# Substitutions in a minibinder against an Actinomadura alpha/beta hydrolase

Target hydrolase, possibly a single domain of the protein: MPADSRRVILYFHGGGFVACGLRTHRRMIARISQAAGMPVLSVAYRMQPRVTIQTSIDDCVGAYRWLLDSRAPDDIVIAGDSAGGYLAFMAPIHALRAGLPRPAGIAALSPFTDLDIDVKIAHANAALDPFIPAPRMRDMVRTCFPDADLTDPWLSPVHADLSGLPPTLIHVGSIEVLLADAELMTERLGAAGVPCTLQIWEGQAHVFQIFADLSREGLTAIKEIGSFARRTTSSHTRAA

Starting minibinder, 78 residues: MEFDIEGKTFPTEKQAGNYAEHMYLYFALMAREAAPSDDDPVDVTVTHVFERNEEGNLKLQSMTVIIRTEDGEETLEY

The two are predicted to dock like this:
Amino acid sequence: MPADSRRVILYFHGGGFVACGLRTHRRMIARISQAAGMPVLSVAYRMQPRVTIQTSIDDCVGAYRWLLDSRAPDDIVIAGDSAGGYLAFMAPIHALRAGLPRPAGIAALSPFTDLDIDVKIAHANAALDPFIPAPRMRDMVRTCFPDADLTDPWLSPVHADLSGLPPTLIHVGSIEVLLADAELMTERLGAAGVPCTLQIWEGQAHVFQIFADLSREGLTAIKEIGSFARRTTSSHTRAA
Amino acid sequence: MEFDIEGKTFPTEKQAGNYAEHMYLYFALMAREAAPSDDDPVDVTVTHVFERNEEGNLKLQSMTVIIRTEDGEETLEY
């Protein structure tokens, strides 16, 4: 067991290309736990189409609130991939609105942050992305956000009030369509005064960290996530 | 996941090779996932045929995936 069991990563899984429940996705999460030297708690949030996206956000906020019963916010890093990367931003945004304290950090892997799919269809990476056909994302948005204002600051991470969010790490592959999302989110976080490190991994695709068993780049990226999690929680050990 | 290779065209051999590498990674991951345990032998081969078009770009013509396990061999054609 890690020597410091108070630190924890609260993890929101993806739902699209990287399906939840796969052994390989669980192995990715286990590698993140090992690299960070802290446990990872994965949230079984309710998902589309059976519920609204607001229900998914509420479940993630509920998990964070529950965790705060036994953990200081400075010991909690929120992380997620793809759709879970969306929740890794929206859950803290909603938590702050509800008066909950901010976590120590956010680590987002290939996060979906911009509901405007036309930008992704027009992106040069639409031809290069080996996994995500950009036009299919329009159908997903229509299903997950029916009749929604796609610029609603309570549903769209790039339109949200980002002030007060903790230090953030964003990973994205250079050939994936969500490069556009990562770059815009980084710009908006910067404009809001939130420290953000954007790492664009050359030649890599959507959530490439899942390939860590076969790929040096995936493994290296996981080590960067672990290092980030340790750094954002280490400055608070003197208070104990 | 079902792949549609229609329209996959790459200006450079590096980009075509990168696509091919990602296809291998995907099918290797899926074959590993389907195996009963991590110790079961799994072997995956992915073969791509590219041809240059009139513009000089590499167009993907076909992709063949061969997955070999203790239960036998499966071939997928795209």
């Amino acid at each position: 067991m890690p020597a410091d069991s108070r630190r924890v990563i609260l993890y929101f899984h993806g739902g699209g290309f990287v399906a939840c429940g796969l052994r390989t996705h669980r192995r990715m999460i286990a590698r993140i736990s090992q690299a960070a030297g802290m446990p990872v708690l994965s949230v079984a949030y309710r998902m589309q189409p059976r519920v609204t996206i607001q229900t998914s956000i509420d479940d993630c906020v509920g998990a964070y609130r529950w965790l705060l019963d036994s953990r200081a916010p400075d010991d909690i890093v929120i992380a997620g991939d793809s759709a879970g990367g969306y929740l890794a931003f929206m859950a803290p945004i909603h938590a702050l609105r509800a008066g909950l304290p901010r976590p120590a950090g956010i680590a987002a892997l290939s996060p979906f942050t911009d509901l405007d799919i036309d930008v992704k269809i027009a992106h040069a990476n639409a031809a290069l992305d080996p996994f995500i056909p950009a036009p299919r994302m329009r159908d997903m948005v229509r299903t997950c956000f029916p009749d929604a204002d796609l610029t609603d600051p309570w549903l769209s991470p790039v339109h949200a009030d980002l002030s007060g969010l903790p230090p953030t790490l964003i990973h994205v592959g250079s050939i994936e369509v969500l490069l556009a999302d990562a770059e815009l989110m980084t710009e908006r976080l910067g404009a809001a005064g939130v420290p953000c490190t954007l790492q664009i991994w050359e030649g890599q695709a959507h959530v490439f960290q899942i390939f860590a068993d076969l790929s040096r780049e995936g493994l290296t990226a996981i080590k960067e996530i672990g290092s980030f999690a340790r750094r954002t929680t280490s400055s608070h050990t003197r208070a104990a | 996941m079902e792949f549609d290779i229609e329209g996959k065209t790459f200006p450079t051999e590096k980009q075509a090779g990168n696509y091919a590498e990602h296809m291998y990674l995907y099918f290797a991951l899926m074959a590993r996932e389907a195996a009963p345990s991590d110790d079961d032998p799994v072997d995956v081969t992915v073969t791509h045929v590219f041809e240059r078009n009139e513009e000089g770009n590499l167009k993907l013509q076909s992709m063949t995936v061969i997955i070999r396990t203790e239960d036998g061999e499966e071939t997928l054609e795209y």

The site on the target has two hydrophobic patches, one around Pro130 and Phe131 and another around Phe211 and Leu214. It also offers the backbone of Gly203 and Ala205 and polar residues including Arg23, Thr24, Glu202 and Glu217. The binder meets it mainly through its first helix.

All structures and outcomes here are computed, so any change in binding is a prediction rather than a measurement. Each trial makes substitutions in the best binder so far, called the parent.

## Trial 1

Q: What happens with Ala28 to Leu and Glu33 to Asp, both in the first helix?

A: Predicted binding is about the same, and the parent stays. Leucine rests against target Leu214, which alanine only grazes. The shorter acid keeps hydrogen bonding to target Thr24 but trades Arg23 for Gly21.

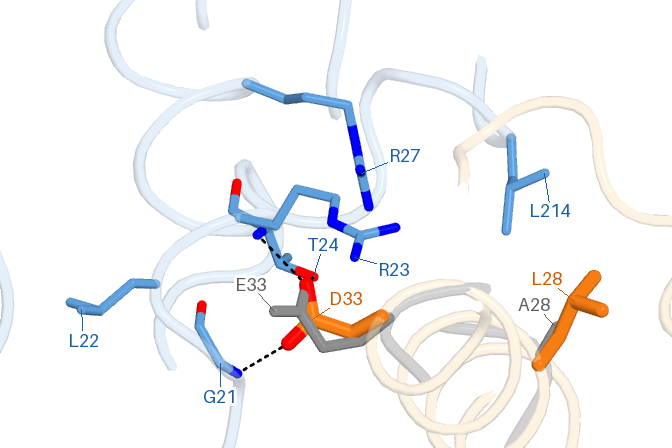
Ala28 to Leu and Glu33 to Asp, with old side chains gray, new ones orange, and target residues including Gly21, Arg23, Thr24 and Leu214 blue. Here and below, any dashes link polar atoms that lie close in one sampled model; the description keeps to bonds found in a majority of the models.

## Trial 2

Q: How do Tyr19 to Ile and Ala28 to Ile fare in the same helix?

A: The calculation has no real preference, so neither is kept. Ile19 retains target Pro130 and adds Ile175, while Ile28 reaches target Leu214. Other contacts form near the binder's N-terminus, but its His22 loses target Pro130 and the hydrogen bond to Ala205, so gains and losses may cancel.

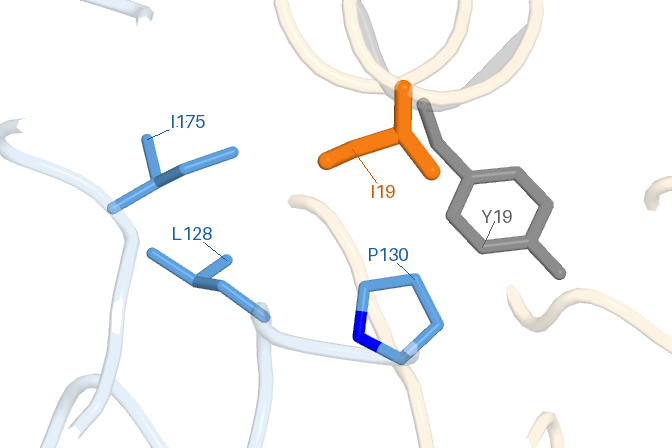
Tyr19 to Ile beside target Leu128, Pro130 and Ile175.

## Trial 3

Q: What if Glu33 to Asp accompanies Phe3 to Leu, in a loop?

A: Binding is expected to change little, and the parent remains. Leu3 gives up the ring's faint contact with target Pro130 and Phe131. Asp33 forms a salt bridge with target Arg23, while binder Arg32 loses its backbone hydrogen bond to that residue.

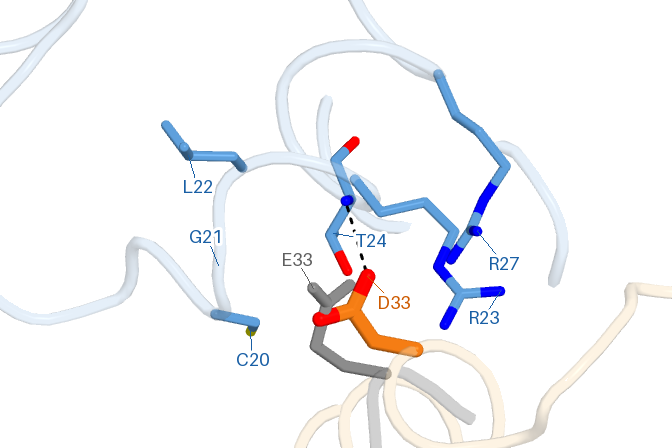
Glu33 to Asp near target Arg23, Thr24 and Arg27.

## Trial 4

Q: What does Leu25 to Phe do in the middle of the helix?

A: It is computed to be neutral and is not retained. The ring covers target Phe211 and Leu214, as leucine does, and extends to Ser215. Leucine apparently supplies enough hydrophobic surface for this patch already.

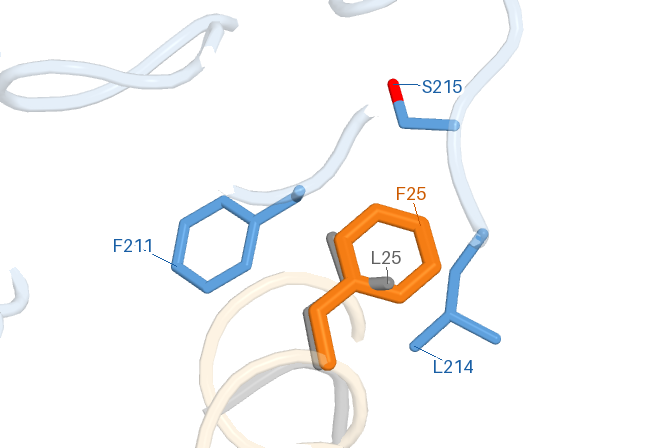
Leu25 to Phe with target Phe211, Leu214 and Ser215.

## Trial 5

Q: What follows from Tyr26 to Leu in the helix and Ala35 to Gln in the next loop?

A: Predicted binding holds level, leaving the parent in place. Leu26 still lies against target Phe131. Binder residue 35 bonds to target Arg23 through its backbone, which either amino acid can provide.

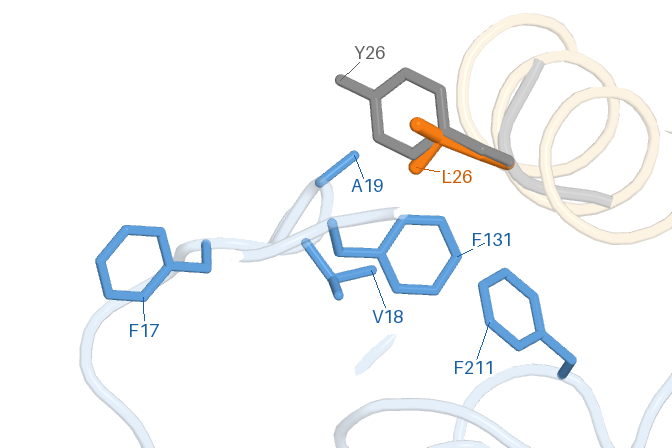
Tyr26 to Leu near target Ala19, Phe131 and Phe211.

## Trial 6

Q: What is the effect of the helix substitutions Glu21 to Arg and Glu33 to Leu?

A: The pair is computed to be favorable, and both enter the new parent. Glu21 has no lasting target contact, whereas the longer, positive Arg21 makes a salt bridge with target Glu217. Leu33 loses glutamate's side-chain hydrogen bonds and settles against target Thr24, and binder Arg32 and Ala35 release target Arg23. The salt bridge is a plausible source of the gain, but neither substitution is tested alone.

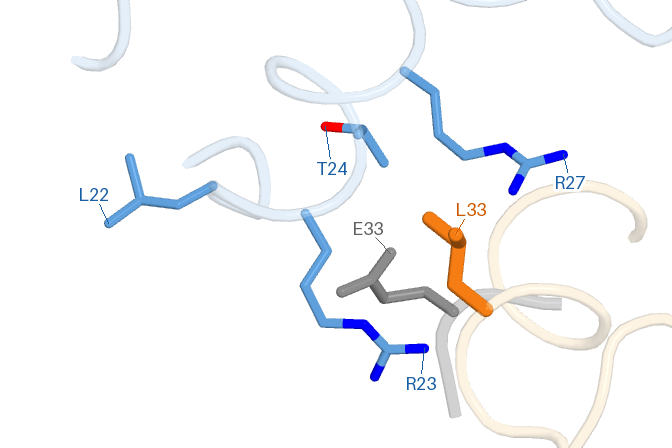
Glu33 to Leu beside target Leu22, Arg23, Thr24 and Arg27.

## Trial 7

Q: How does the design respond to Pro11 to Arg in a loop and Tyr19 to Phe in the helix?

A: It is expected to bind much like the parent, which stays. Neither residue at position 11 engages the target steadily. Phe19 preserves the contact with target Pro130, suggesting that the tyrosine hydroxyl is dispensable.

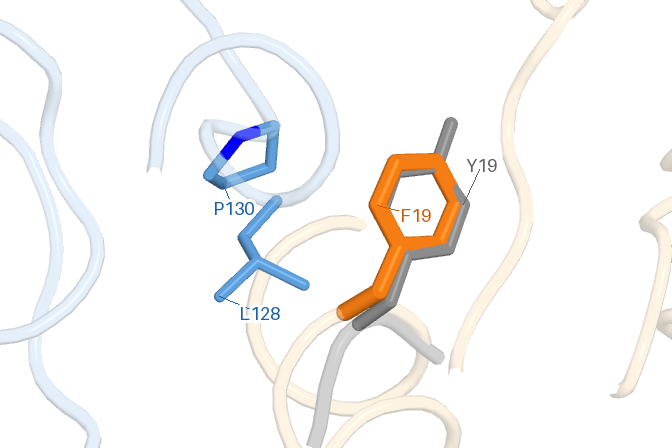
Tyr19 to Phe with target Leu128 and Pro130.

## Trial 8

Q: What about Pro11 to Lys together with Gln15 to Arg, early in the helix?

A: The calculation finds little difference, and both are set aside. Lys11, like proline, finds no steady partner. Arg15 leans on target Leu128 more fully than glutamine does, but a leucine side chain offers nothing to pair with its charge.

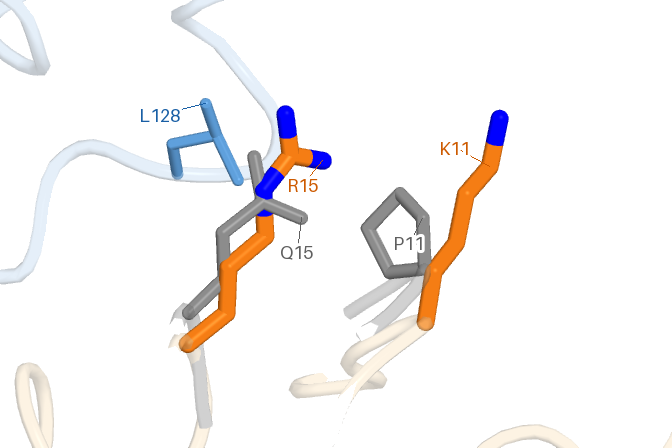
Pro11 to Lys and Gln15 to Arg, shown with target Leu128.

## Trial 9

Q: What comes of Asn18 to Gln and Tyr26 to Arg along the helix?

A: Predicted binding is weaker, so the parent is retained. Gln18 reaches target Ile175 but loses asparagine's hydrogen bond to the Gly203 backbone. Arg26 keeps target Phe131 and loses Phe211. Placing a charge among these rings may be costly, as may the lost hydrogen bond, and the trial cannot separate the two. New salt bridges elsewhere, to target Glu202 and Arg23, apparently do not compensate.

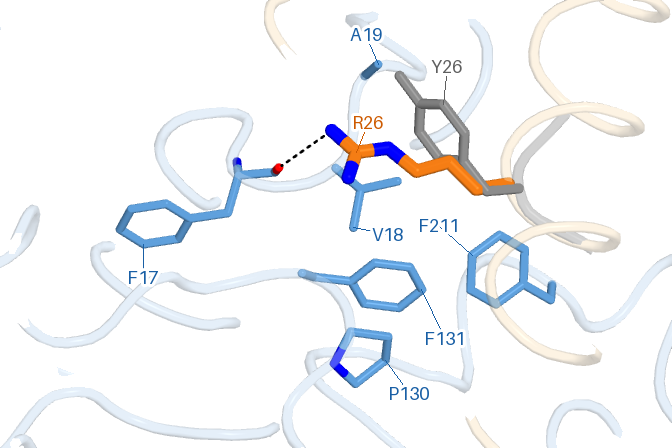
Tyr26 to Arg near target Ala19, Pro130, Phe131 and Phe211.

## Trial 10

Q: What does Tyr19 to Ile do on its own?

A: This design is expected to be a much weaker binder and is dropped. Ile19 adds target Ile175 to the Pro130 contact, while binder His22 again loses target Pro130 and its bond to Ala205. Similar shifts accompany a neutral result in trial 2, so the contacts do not explain the large penalty. The different parent or the absence of binder Ile28 may matter.

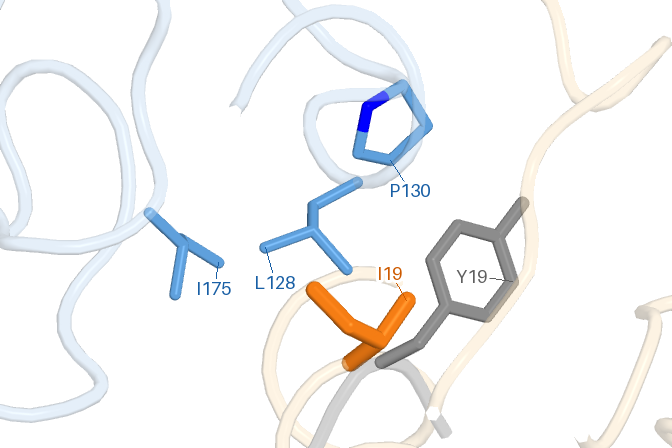
Tyr19 to Ile with target Leu128, Pro130 and Ile175.

## Trial 11

Q: How does His22 to Ser fare at the center of the interface?

A: It is computed to be roughly neutral, and histidine stays. Serine still touches target Pro130 and Phe131 but loses Ala205, including the backbone hydrogen bond. A new salt bridge from binder Lys14 to target Glu202 may help offset that loss.

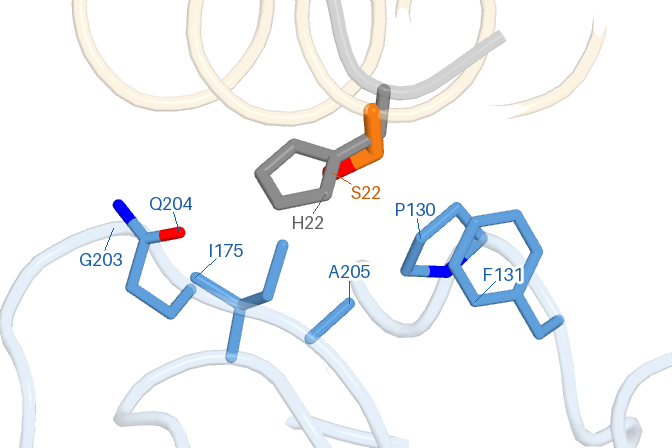
His22 to Ser among target Pro130, Phe131, Gly203 and Ala205.

## Trial 12

Q: What happens when Tyr26 to Phe removes a hydroxyl from the helix?

A: Predicted binding is essentially unchanged, and the parent stands. Either ring meets target Phe131 and Phe211. Together with the leucine in trial 5, this suggests that hydrophobic surface is what the position contributes.

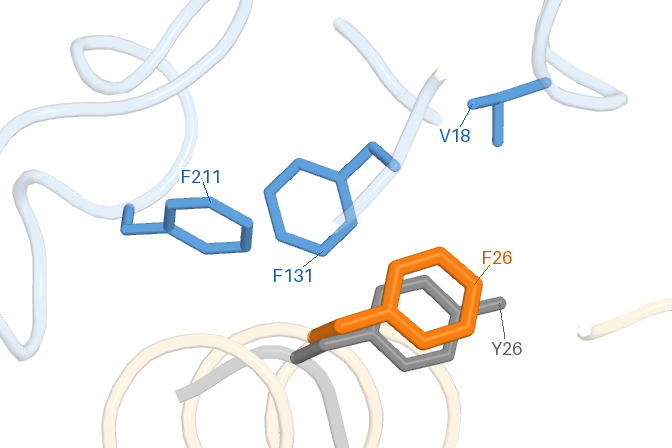
Tyr26 to Phe beside target Val18, Phe131 and Phe211.

## Trial 13

Q: What is the result of Asn18 to Tyr in the helix?

A: The substitution is favored by the calculation and joins Arg21 and Leu33 in the parent. Asparagine touches target Gly203 and bonds to its backbone. Tyrosine gives up that bond, spreads across target Ile175, Glu202 and Gly203, and hydrogen bonds to Glu202. A broad ring with a polar tip probably suits this partly hydrophobic, partly charged surface.

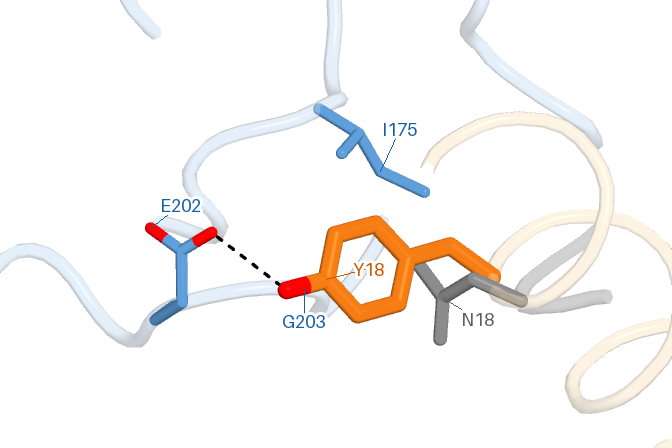
Asn18 to Tyr with target Ile175, Glu202 and Gly203.

## Trial 14

Q: What does Glu2 to Asp do near the N-terminus?

A: The calculation rates it level with the parent, and it is not adopted. Both loop residues carry the same charge, and neither holds a contact with the target.

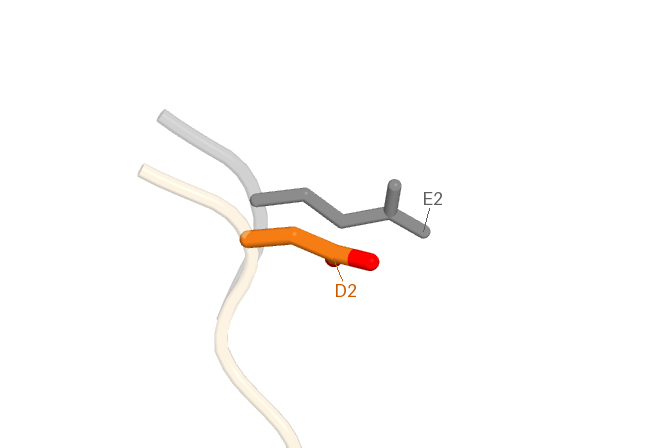
Glu2 to Asp, with no target residue near enough to draw.

## Trial 15

Q: How do Tyr18 to Asn and His22 to Trp fare together in the helix?

A: The combination is computed to be unfavorable and is discarded. Asn18 recovers its bond to target Gly203 but loses Ile175 and Glu202. Trp22 adds target Phe208 and Phe211 and shifts its hydrogen bond from the Ala205 backbone to that of Gly203. Undoing trial 13 could account for the decline, so tryptophan's own effect remains uncertain.

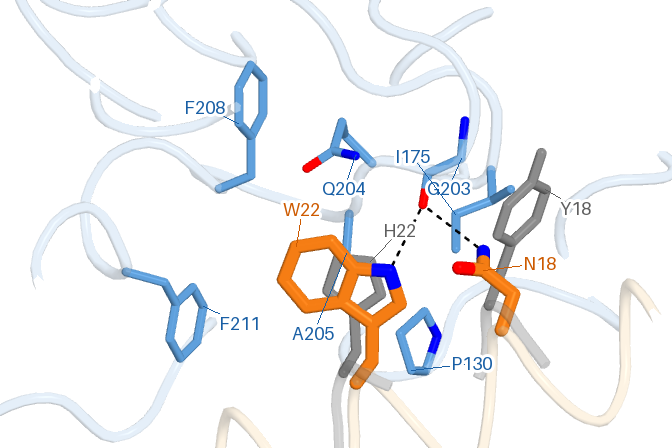
Tyr18 to Asn and His22 to Trp near target Ile175, Gly203, Ala205, Phe208 and Phe211.

## Trial 16

Q: What if the helix takes His22 to Ile and Leu29 to Phe?

A: Comparable binding is predicted, so the parent continues. Ile22 keeps target Pro130, Phe131 and Ala205 and exchanges Gln204 for Ile175, though its side chain cannot hydrogen bond. Phe29 adds target Ile210 to Thr24 and Phe211. Extra hydrophobic contact may balance the missing bond.

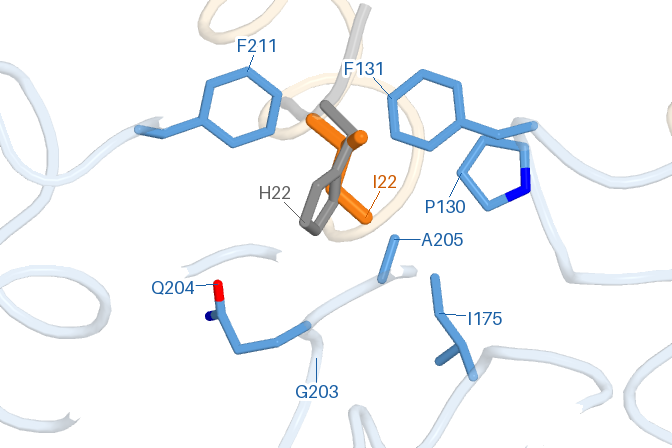
His22 to Ile among target Pro130, Phe131, Ile175 and Ala205.

## Trial 17

Q: What follows from the loop substitution Thr9 to Val?

A: No appreciable change in binding is computed, and threonine stays. It only brushes target Ala127, and the similarly sized valine only brushes Ala127 and Leu128, probably too lightly for polarity to matter.

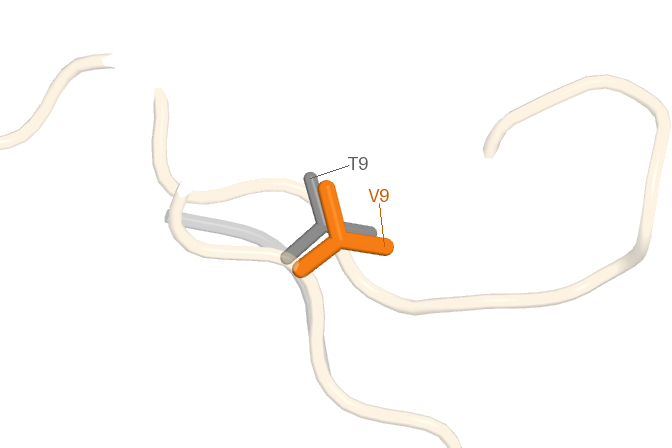
Thr9 to Val, with no target residue close enough to be shown.

## The resulting design

The overall best design carries Asn18 to Tyr, Glu21 to Arg and Glu33 to Leu. It is expected to be a stronger binder than the starting design, with moderate confidence in its modelled interface.

Its sequence: MEFDIEGKTFPTEKQAGYYARHMYLYFALMARLAAPSDDDPVDVTVTHVFERNEEGNLKLQSMTVIIRTEDGEETLEY

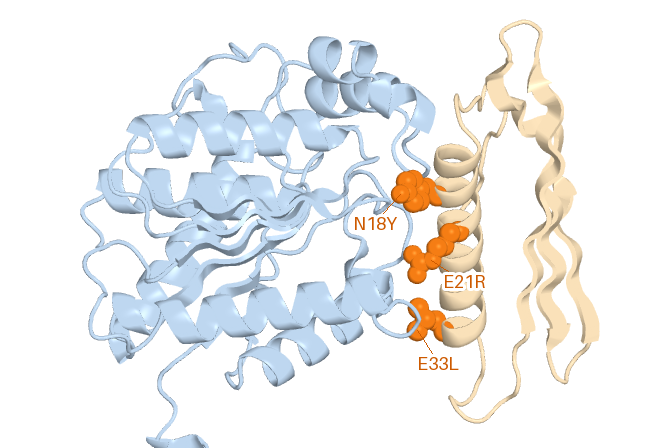
The whole final complex, with the target pale blue, the binder pale orange, and side chains that differ from the start as orange spheres.

## What this target wants from a binder

The predictions favor a helix with a hydrophobic face and well-placed polar partners. Binder Tyr19, His22, Met23 and Tyr26 cover the target's Pro130 and Phe131 patch, while binder Leu25 and Leu29 meet the target around Phe211. At binder position 18 they favor tyrosine, spanning target Ile175 and Glu202. They also favor binder Arg21, opposite target Glu217, together with binder Leu33, although that leucine has no steady contact in the final model.

Several binder positions allow some choice: Leu or Phe at 25 and 29, Tyr, Phe or Leu at 26, and His, Ser or Ile at 22, with some of these seen only in paired substitutions. The loop substitutions tried bring no predicted gain.

The calculations favor keeping an aromatic ring at binder position 19, where isoleucine can be very costly. They argue against returning position 18 to a small amide and, less certainly, against putting a charge at position 26.